Minibinder design against a Pseudoalteromonas DUF4332 protein

The target is a DUF4332 domain-containing protein from Pseudoalteromonas.

Target sequence: MRCPEIDDLEFSERGKLAVKEIRRIKEINQWLSATITVGTFANIFAGNGIIKSHYNLTQTDFDAFSTALKSSPSIARKTIETISGLQAIKAKTSKERQFWKAVYNGCEAAK

Starting binder: MTKEEKRKLLEPFIEFLESRIEYQEDIRKVDIKNGEDDEEYRIAYAATYNGLETAYEIAKKILEEL

This is the structural model for those sequences.
């Protein structure tokens, strides 16, 4: 499976809210955060809502994310899936849409 | 299970629900501001929001009765 590289992405206002919420959910409860490593989150869910050009998100990052979700409680997968799916539908740039679709697909693959 | 043990399980779940509800509210505000509050999205938001609110109200009632 091939995923285009994603770099130089600045999230929309709605996308930044979603990134913040996903990070807050990880912080709120121990039962969500135990299985998603800091590295996986740092690569995919940048805390300032910007993915810098000095590294790229690729299918390998989303595969690692999906693998981490397989060992997480299903509430984590379902929550991120719902957020990413709705963000993908409303995304206004191709680059942000690709990102949210990749997150959504990672959640679906983790079922 | 002690009353305090039940509180310790329930409080993080309530906090999770509050965060999810706040997110839905914030997203809706942005969509309204941007003129993107179409009917299909309103229905999807309402379904998600009502489910979260129902779970939150039940969880809060359980906590109050501990």

Every structure and effect on binding described here comes from computation, not experiment.

The first step makes the binder mutations Phe16→Met and Asp31→Gln, both in helix 1. Phe16 rests against target Ile25, Ile28, Ile75 and Thr79, and Asp31 forms a salt bridge with target Arg14. With both in place, the binder is predicted to underperform the starting sequence, which remains the working design. Met16 keeps only Ile28 and Ile75, and neutral Gln31 loses the bridge, so either loss could be responsible.

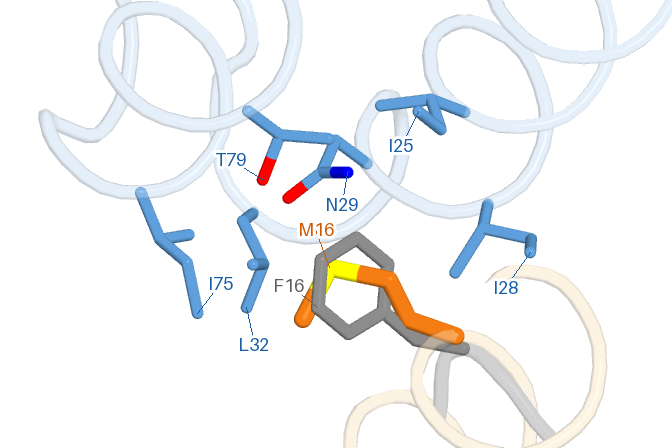
Phe16→Met near target Ile25, Ile28, Ile75 and Thr79, with the old side chain gray, the new one orange and target residues blue. Each close-up shows one of several predicted models, with close polar atoms joined by dashes; the discussion ignores those that don't recur across predictions.

Next come Glu15→Gln, Ile27→Tyr and Glu36→Asp. Glu15 touches target Ile28, Ile27 lies against target Arg14 and Leu17, and the loop residue Glu36 engages target Lys90 and Lys92. The variant's modelled binding underperforms the working design. Gln15 only grazes Ile28, Tyr27 loses Leu17, and the shorter Asp36 trades the lysines for Arg14, which apparently does not compensate.

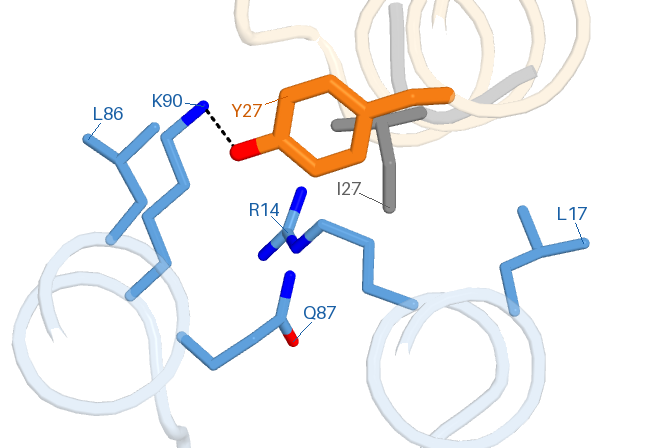
Ile27→Tyr near target Arg14, Leu17 and Gln87.

Tyr23→Val is paired with Tyr45→Gln. Tyr23, in helix 1, sits against target Leu17, Ala18, Glu21 and Ile83 and hydrogen-bonds to Gln87, while Tyr45, in helix 2, has no lasting target contact. Compared with the working design, the pair produces far looser predicted binding. The binder can no longer be placed reliably, perhaps because valine is too small to replace the ring.

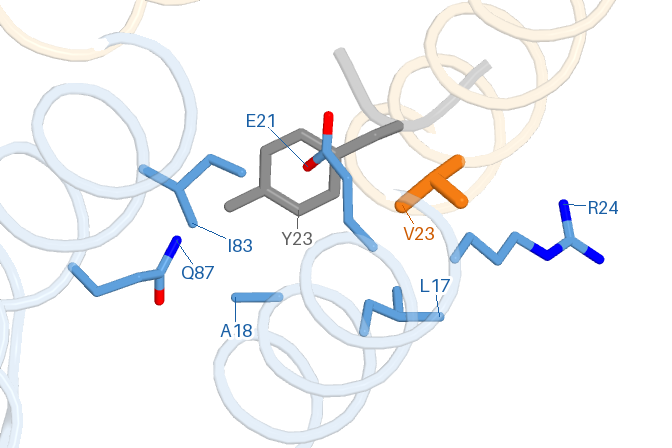
Tyr23→Val near target Leu17, Ile83 and Gln87.

The next step combines Glu15→Asn, Ser19→Pro and Glu36→Tyr. Ser19 hydrogen-bonds to target Glu21 and Arg24, Glu15 meets target Ile28, and Glu36 meets target Lys90 and Lys92. In this variant, the binder's computed hold is weaker. Pro19 loses both hydrogen bonds and may distort helix 1, Asn15 hardly reaches Ile28, and Tyr36 touches Lys92 without pairing charges.

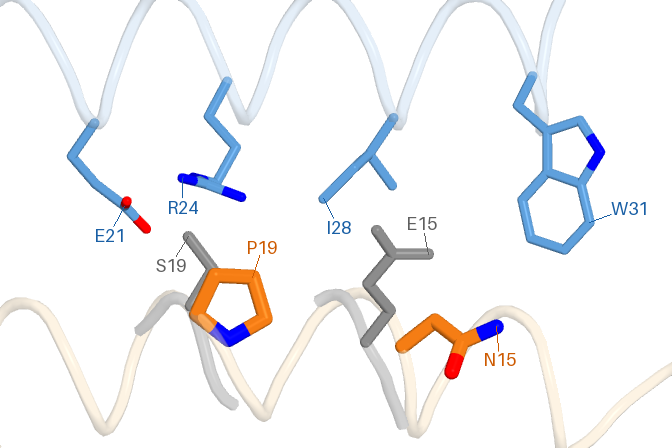
Ser19→Pro and Glu15→Asn near target Glu21, Arg24 and Ile28.

Asp31→Gly and Glu36→Lys replace the acids that bridge to target Arg14 and Lys92. The predicted call is greatly reduced binding. No dependable complex emerges, but removing two negative charges and adding a positive one plausibly clashes with this basic patch.

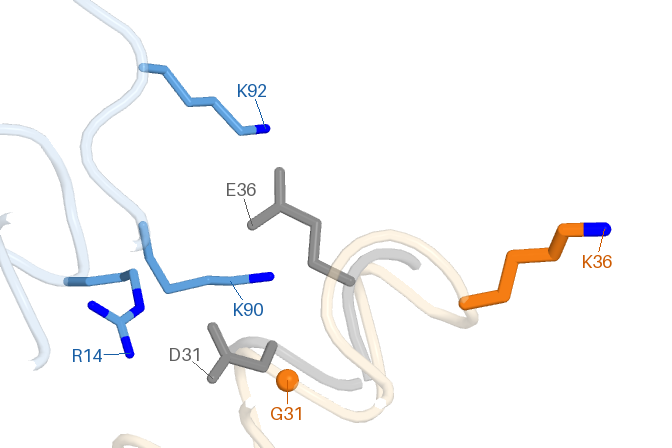
Glu36→Lys and Asp31→Gly, overlaid on the working design's pose, near target Arg14, Lys90 and Lys92.

Arg20→Asn, Tyr23→Asn and Asp38→Trp follow. Arg20 touches target Thr79 and has a backbone hydrogen bond with target Glu21, Tyr23 spans target Leu17 and Ile83, and Asp38, in the loop, has no stable partner. The change is predicted to hurt binding badly. The binding geometry is uncertain, so the missing ring is only a suspect.

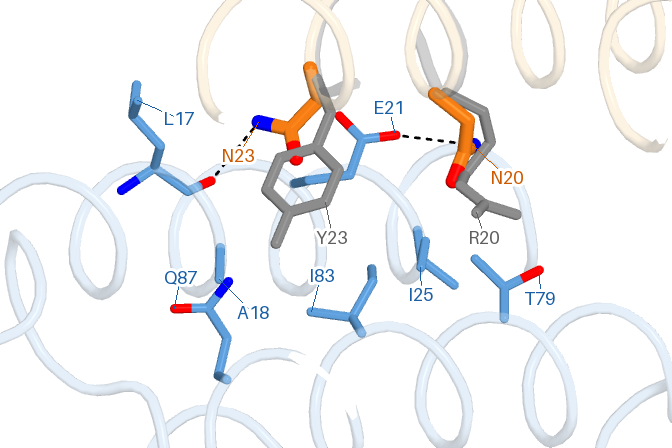
Tyr23→Asn and Arg20→Asn near target Leu17, Glu21, Thr79 and Ile83.

Arg20→Lys and Tyr23→Glu revisit the same two helix positions, both in contact with target Glu21. With these in place, the binder is expected to fall far below the working design. Again there is no trustworthy placement, though an acid seems ill suited to a partly hydrophobic site beside another acid.

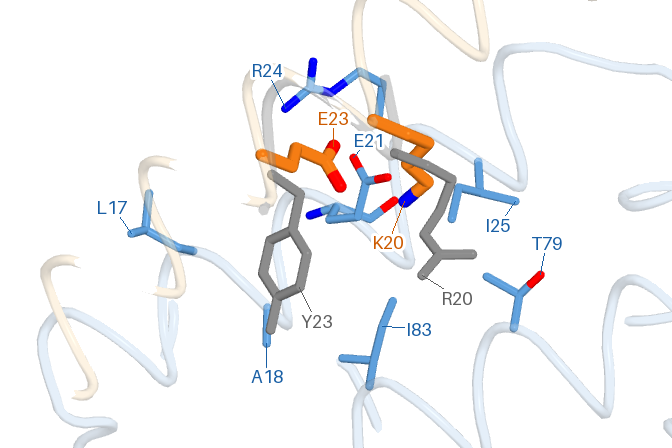
Tyr23→Glu and Arg20→Lys, overlaid on the working design's pose, near target Leu17, Glu21 and Ile83.

Pro12→Gly, Glu15→Ala and Phe16→Met all lie in helix 1. Pro12 grazes target Ile28 and Trp31, while Glu15 and Phe16 both press on that isoleucine. The variant's predicted binding outperforms the working design, and all three mutations are carried forward. Gly12 stays peripheral, Ala15 keeps Ile28, Met16 meets target Ile28, Asn29, Ile75 and Ala76, and binder Lys8 newly engages target Trp31 and Leu32. Removing proline may let the helix settle closer, but no mutation is isolated, and Met16 also appears in the weaker first variant.

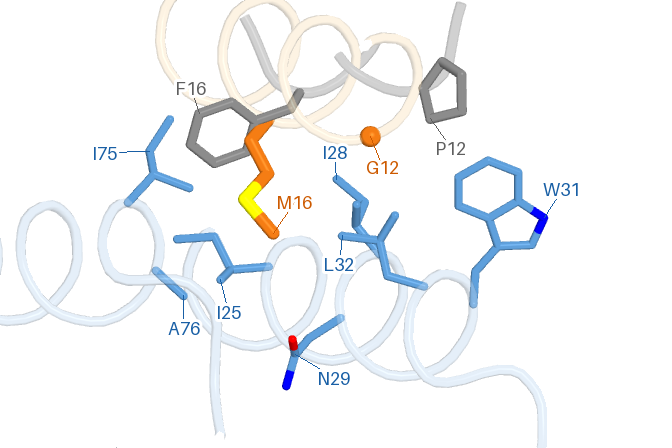
Phe16→Met and Pro12→Gly near target Ile28, Asn29, Trp31 and Ile75.

Asp26→Ala and Ile43→Ala alter a helix 1 residue lying on target Leu17 and a helix 2 residue with no regular target contact. Compared with the working design, they produce tighter modelled binding and are kept. Ala26 still touches Leu17, and Ala43 gains nothing. The contacts do not explain the gain, although a methyl group may suit leucine better than a carboxylate does.

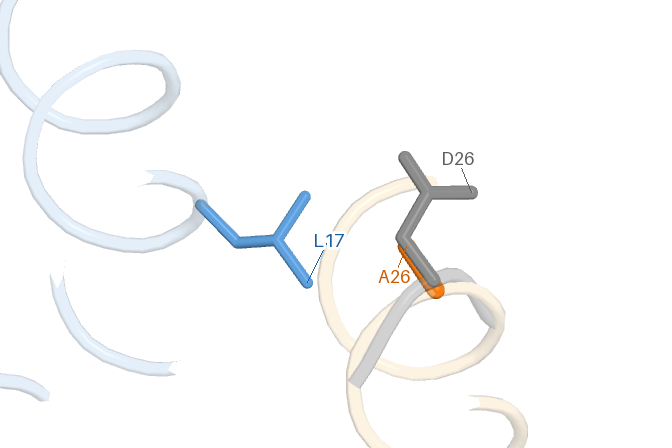
Asp26→Ala beside target Leu17.

Ile27→Asn and Val30→Gln change two residues that share target Leu17 and also touch target Arg14 and Glu13, respectively. In this variant, the predicted hold is weaker. Asn27 only skims the surface, Gln30 keeps just Leu17, and binder Lys33 loses its bridge to Glu13. Polar amides probably cover this patch less well than branched hydrocarbons.

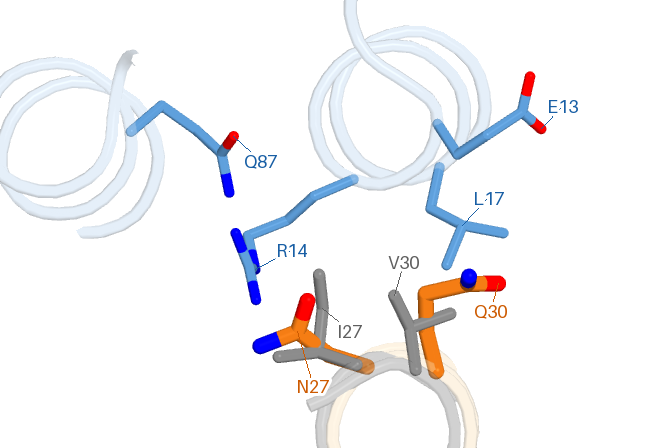
Val30→Gln and Ile27→Asn near target Glu13, Arg14 and Leu17.

Leu9→Lys and Glu11→Ala come early in helix 1, where Leu9 touches target Ile36 and Pro73 and Glu11 touches target Trp31. The predicted call is essentially no effect on binding, so the working design stays. Lys9 merely brushes target Leu32, as Ala11 does Trp31, suggesting that the original contacts are dispensable.

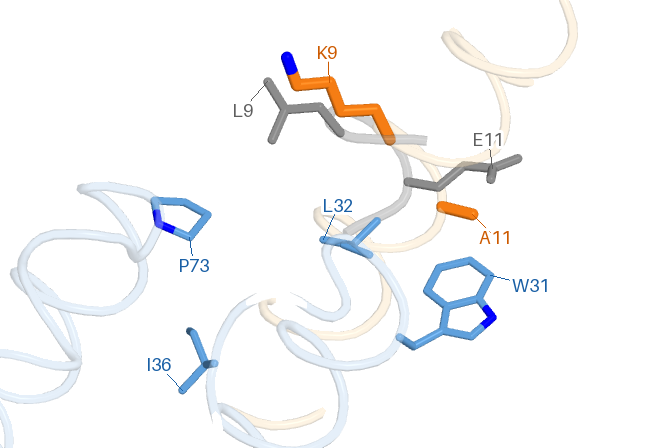
Leu9→Lys and Glu11→Ala near target Trp31, Leu32, Ile36 and Pro73.

Another step combines Lys8→Ala, Ala15→Leu and Tyr23→Leu. Lys8 lies along target Trp31, Leu32 and Thr35, hydrogen-bonding to Thr35 and the Trp31 backbone. Ala15 touches target Ile28, and Tyr23 bonds to target Gln87. The change severely hurts computed binding. Leu15 keeps Ile28, but Ala8 only touches Thr35, and Leu23 loses target Ala18 and Gln87. Lost packing and hydrogen bonds at both sites are likely causes.

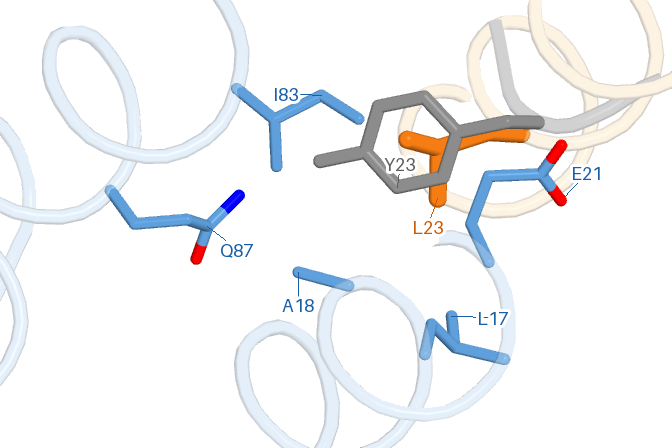
Tyr23→Leu near target Leu17, Ala18, Ile83 and Gln87.

Glu11→Ile and Leu17→Ala are next. Glu11 rests on target Trp31, and the binder's own Leu17 on target Ile75. With these in place, the binder is predicted to underperform the working design. Ile11 retains Trp31 while Ala17 loses its contact, which points tentatively to the shortened leucine.

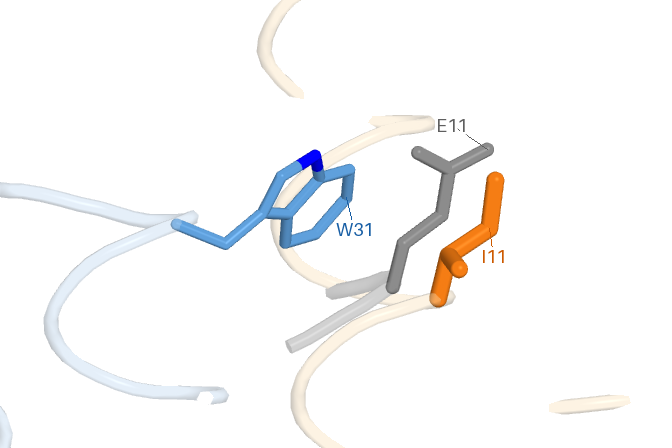
Glu11→Ile beside target Trp31.

Lys33→Arg comes with Ile58→Thr. Lys33, in helix 1, bridges to target Glu13, and Ile58, in helix 2, has no persistent target contact. The variant's modelled binding outperforms the working design, and both mutations are adopted. Arg33 keeps the bridge and Thr58 stays off the target. Arginine may pair more favorably with the acid, but the contacts leave the gain unexplained.

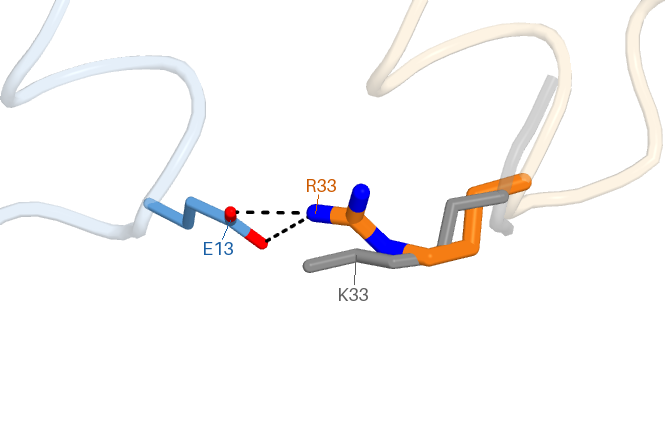
Lys33→Arg beside target Glu13.

Met1→Ile and Lys8→Tyr change the binder's first residue, which touches target Ile36, and the lysine bonded to target Trp31 and Thr35. Compared with the working design, they produce much looser predicted binding. Ile1 loses its contact and Tyr8 only grazes target Leu32. A rigid ring may not fit where the flexible lysine lies.

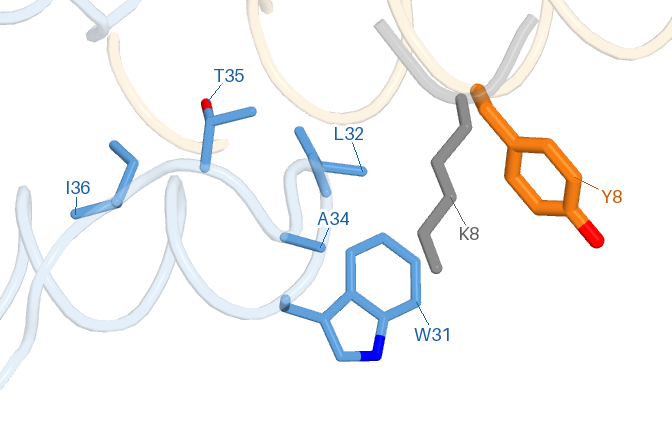
Lys8→Tyr near target Trp31, Leu32 and Thr35.

Lys8→Val and Glu22→Lys replace that same lysine and a glutamate that scarcely reaches target Arg24. In this variant, the computed hold is about unchanged, and neither mutation is kept. Val8 sits against target Trp31 and Thr35 without hydrogen bonds, and Lys22 finds no partner. Packing may therefore be enough at binder position 8.

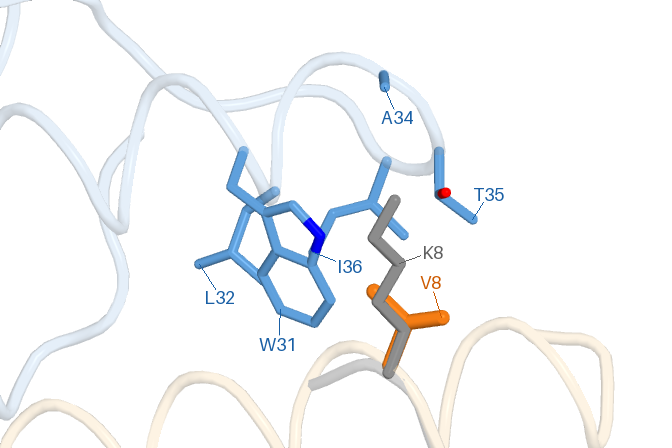
Lys8→Val near target Trp31, Leu32 and Thr35.

Leu9→Asn and Tyr23→Phe change the leucine on target Ile36 and the tyrosine bonded to target Gln87. The predicted call is sharply reduced binding. Phe23 keeps the ring's packing but lacks the hydrogen bond, Asn9 leaves Ile36, and binder Lys8 loses target Thr35. Since the earlier Lys9 variant is tolerated, the missing hydroxyl is the likelier cause, though asparagine may also unsettle the helix.

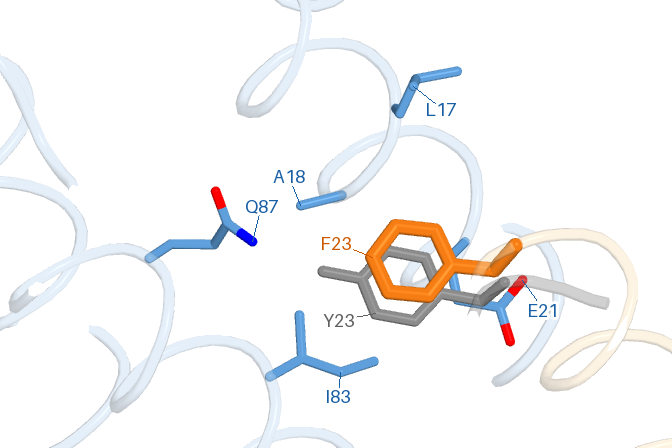
Tyr23→Phe near target Leu17, Ile83 and Gln87.

Lys8→Ala and Arg20→Ser shorten the lysine on target Trp31, Leu32 and Thr35 and the arginine with a backbone hydrogen bond to target Glu21. The change is expected to hurt binding greatly. Ser20 keeps that bond and adds another to Glu21, while Ala8 only skims Trp31 and Leu32. Lost packing at position 8 is a plausible cause, but removing the arginine may also matter.

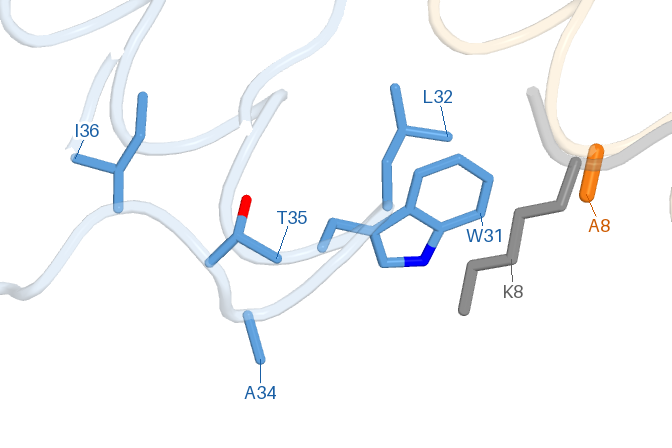
Lys8→Ala near target Trp31, Leu32 and Thr35.

The best design overall carries Pro12→Gly, Glu15→Ala, Phe16→Met, Asp26→Ala, Lys33→Arg, Ile43→Ala and Ile58→Thr. Its predicted binding is far better than that of the starting binder, and its interface is modelled with confidence.

Final binder: MTKEEKRKLLEGFIAMLESRIEYQEAIRKVDIRNGEDDEEYRAAYAATYNGLETAYETAKKILEEL

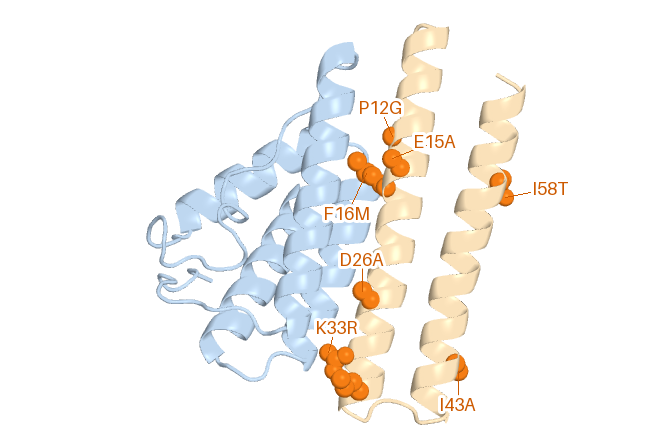
The final complex, with the target pale blue, the binder pale orange and side chains that differ from the start as orange spheres.

The predictions favor a binder that lays one long helix along this target, with a tyrosine at position 23 to cover target Leu17, Ala18, Glu21 and Ile83 and hydrogen-bond to Gln87. Every variant replacing it fares far worse, although each carries other mutations too. Nearby, they favor nonpolar binder residues at 26, 27 and 30 around target Leu17, and Ser19 for bonding to target Glu21 and Arg24. Earlier in the helix, binder Ala15, Met16 and Leu17 cover the hydrophobic patch around target Ile28 and Ile75, and position 8 appears to need a side chain that fits against target Trp31 and Thr35, as lysine and valine do.

The favored charges complement the target: binder Asp31 for target Arg14, Arg33 for target Glu13, and Glu36 for target Lys90 or Lys92. With the caution that all mutations are tried in combination, the predictions argue against removing those acids, replacing Arg20, putting proline in the contact stretch of helix 1, making positions 27 and 30 polar, or placing alanine or tyrosine at position 8.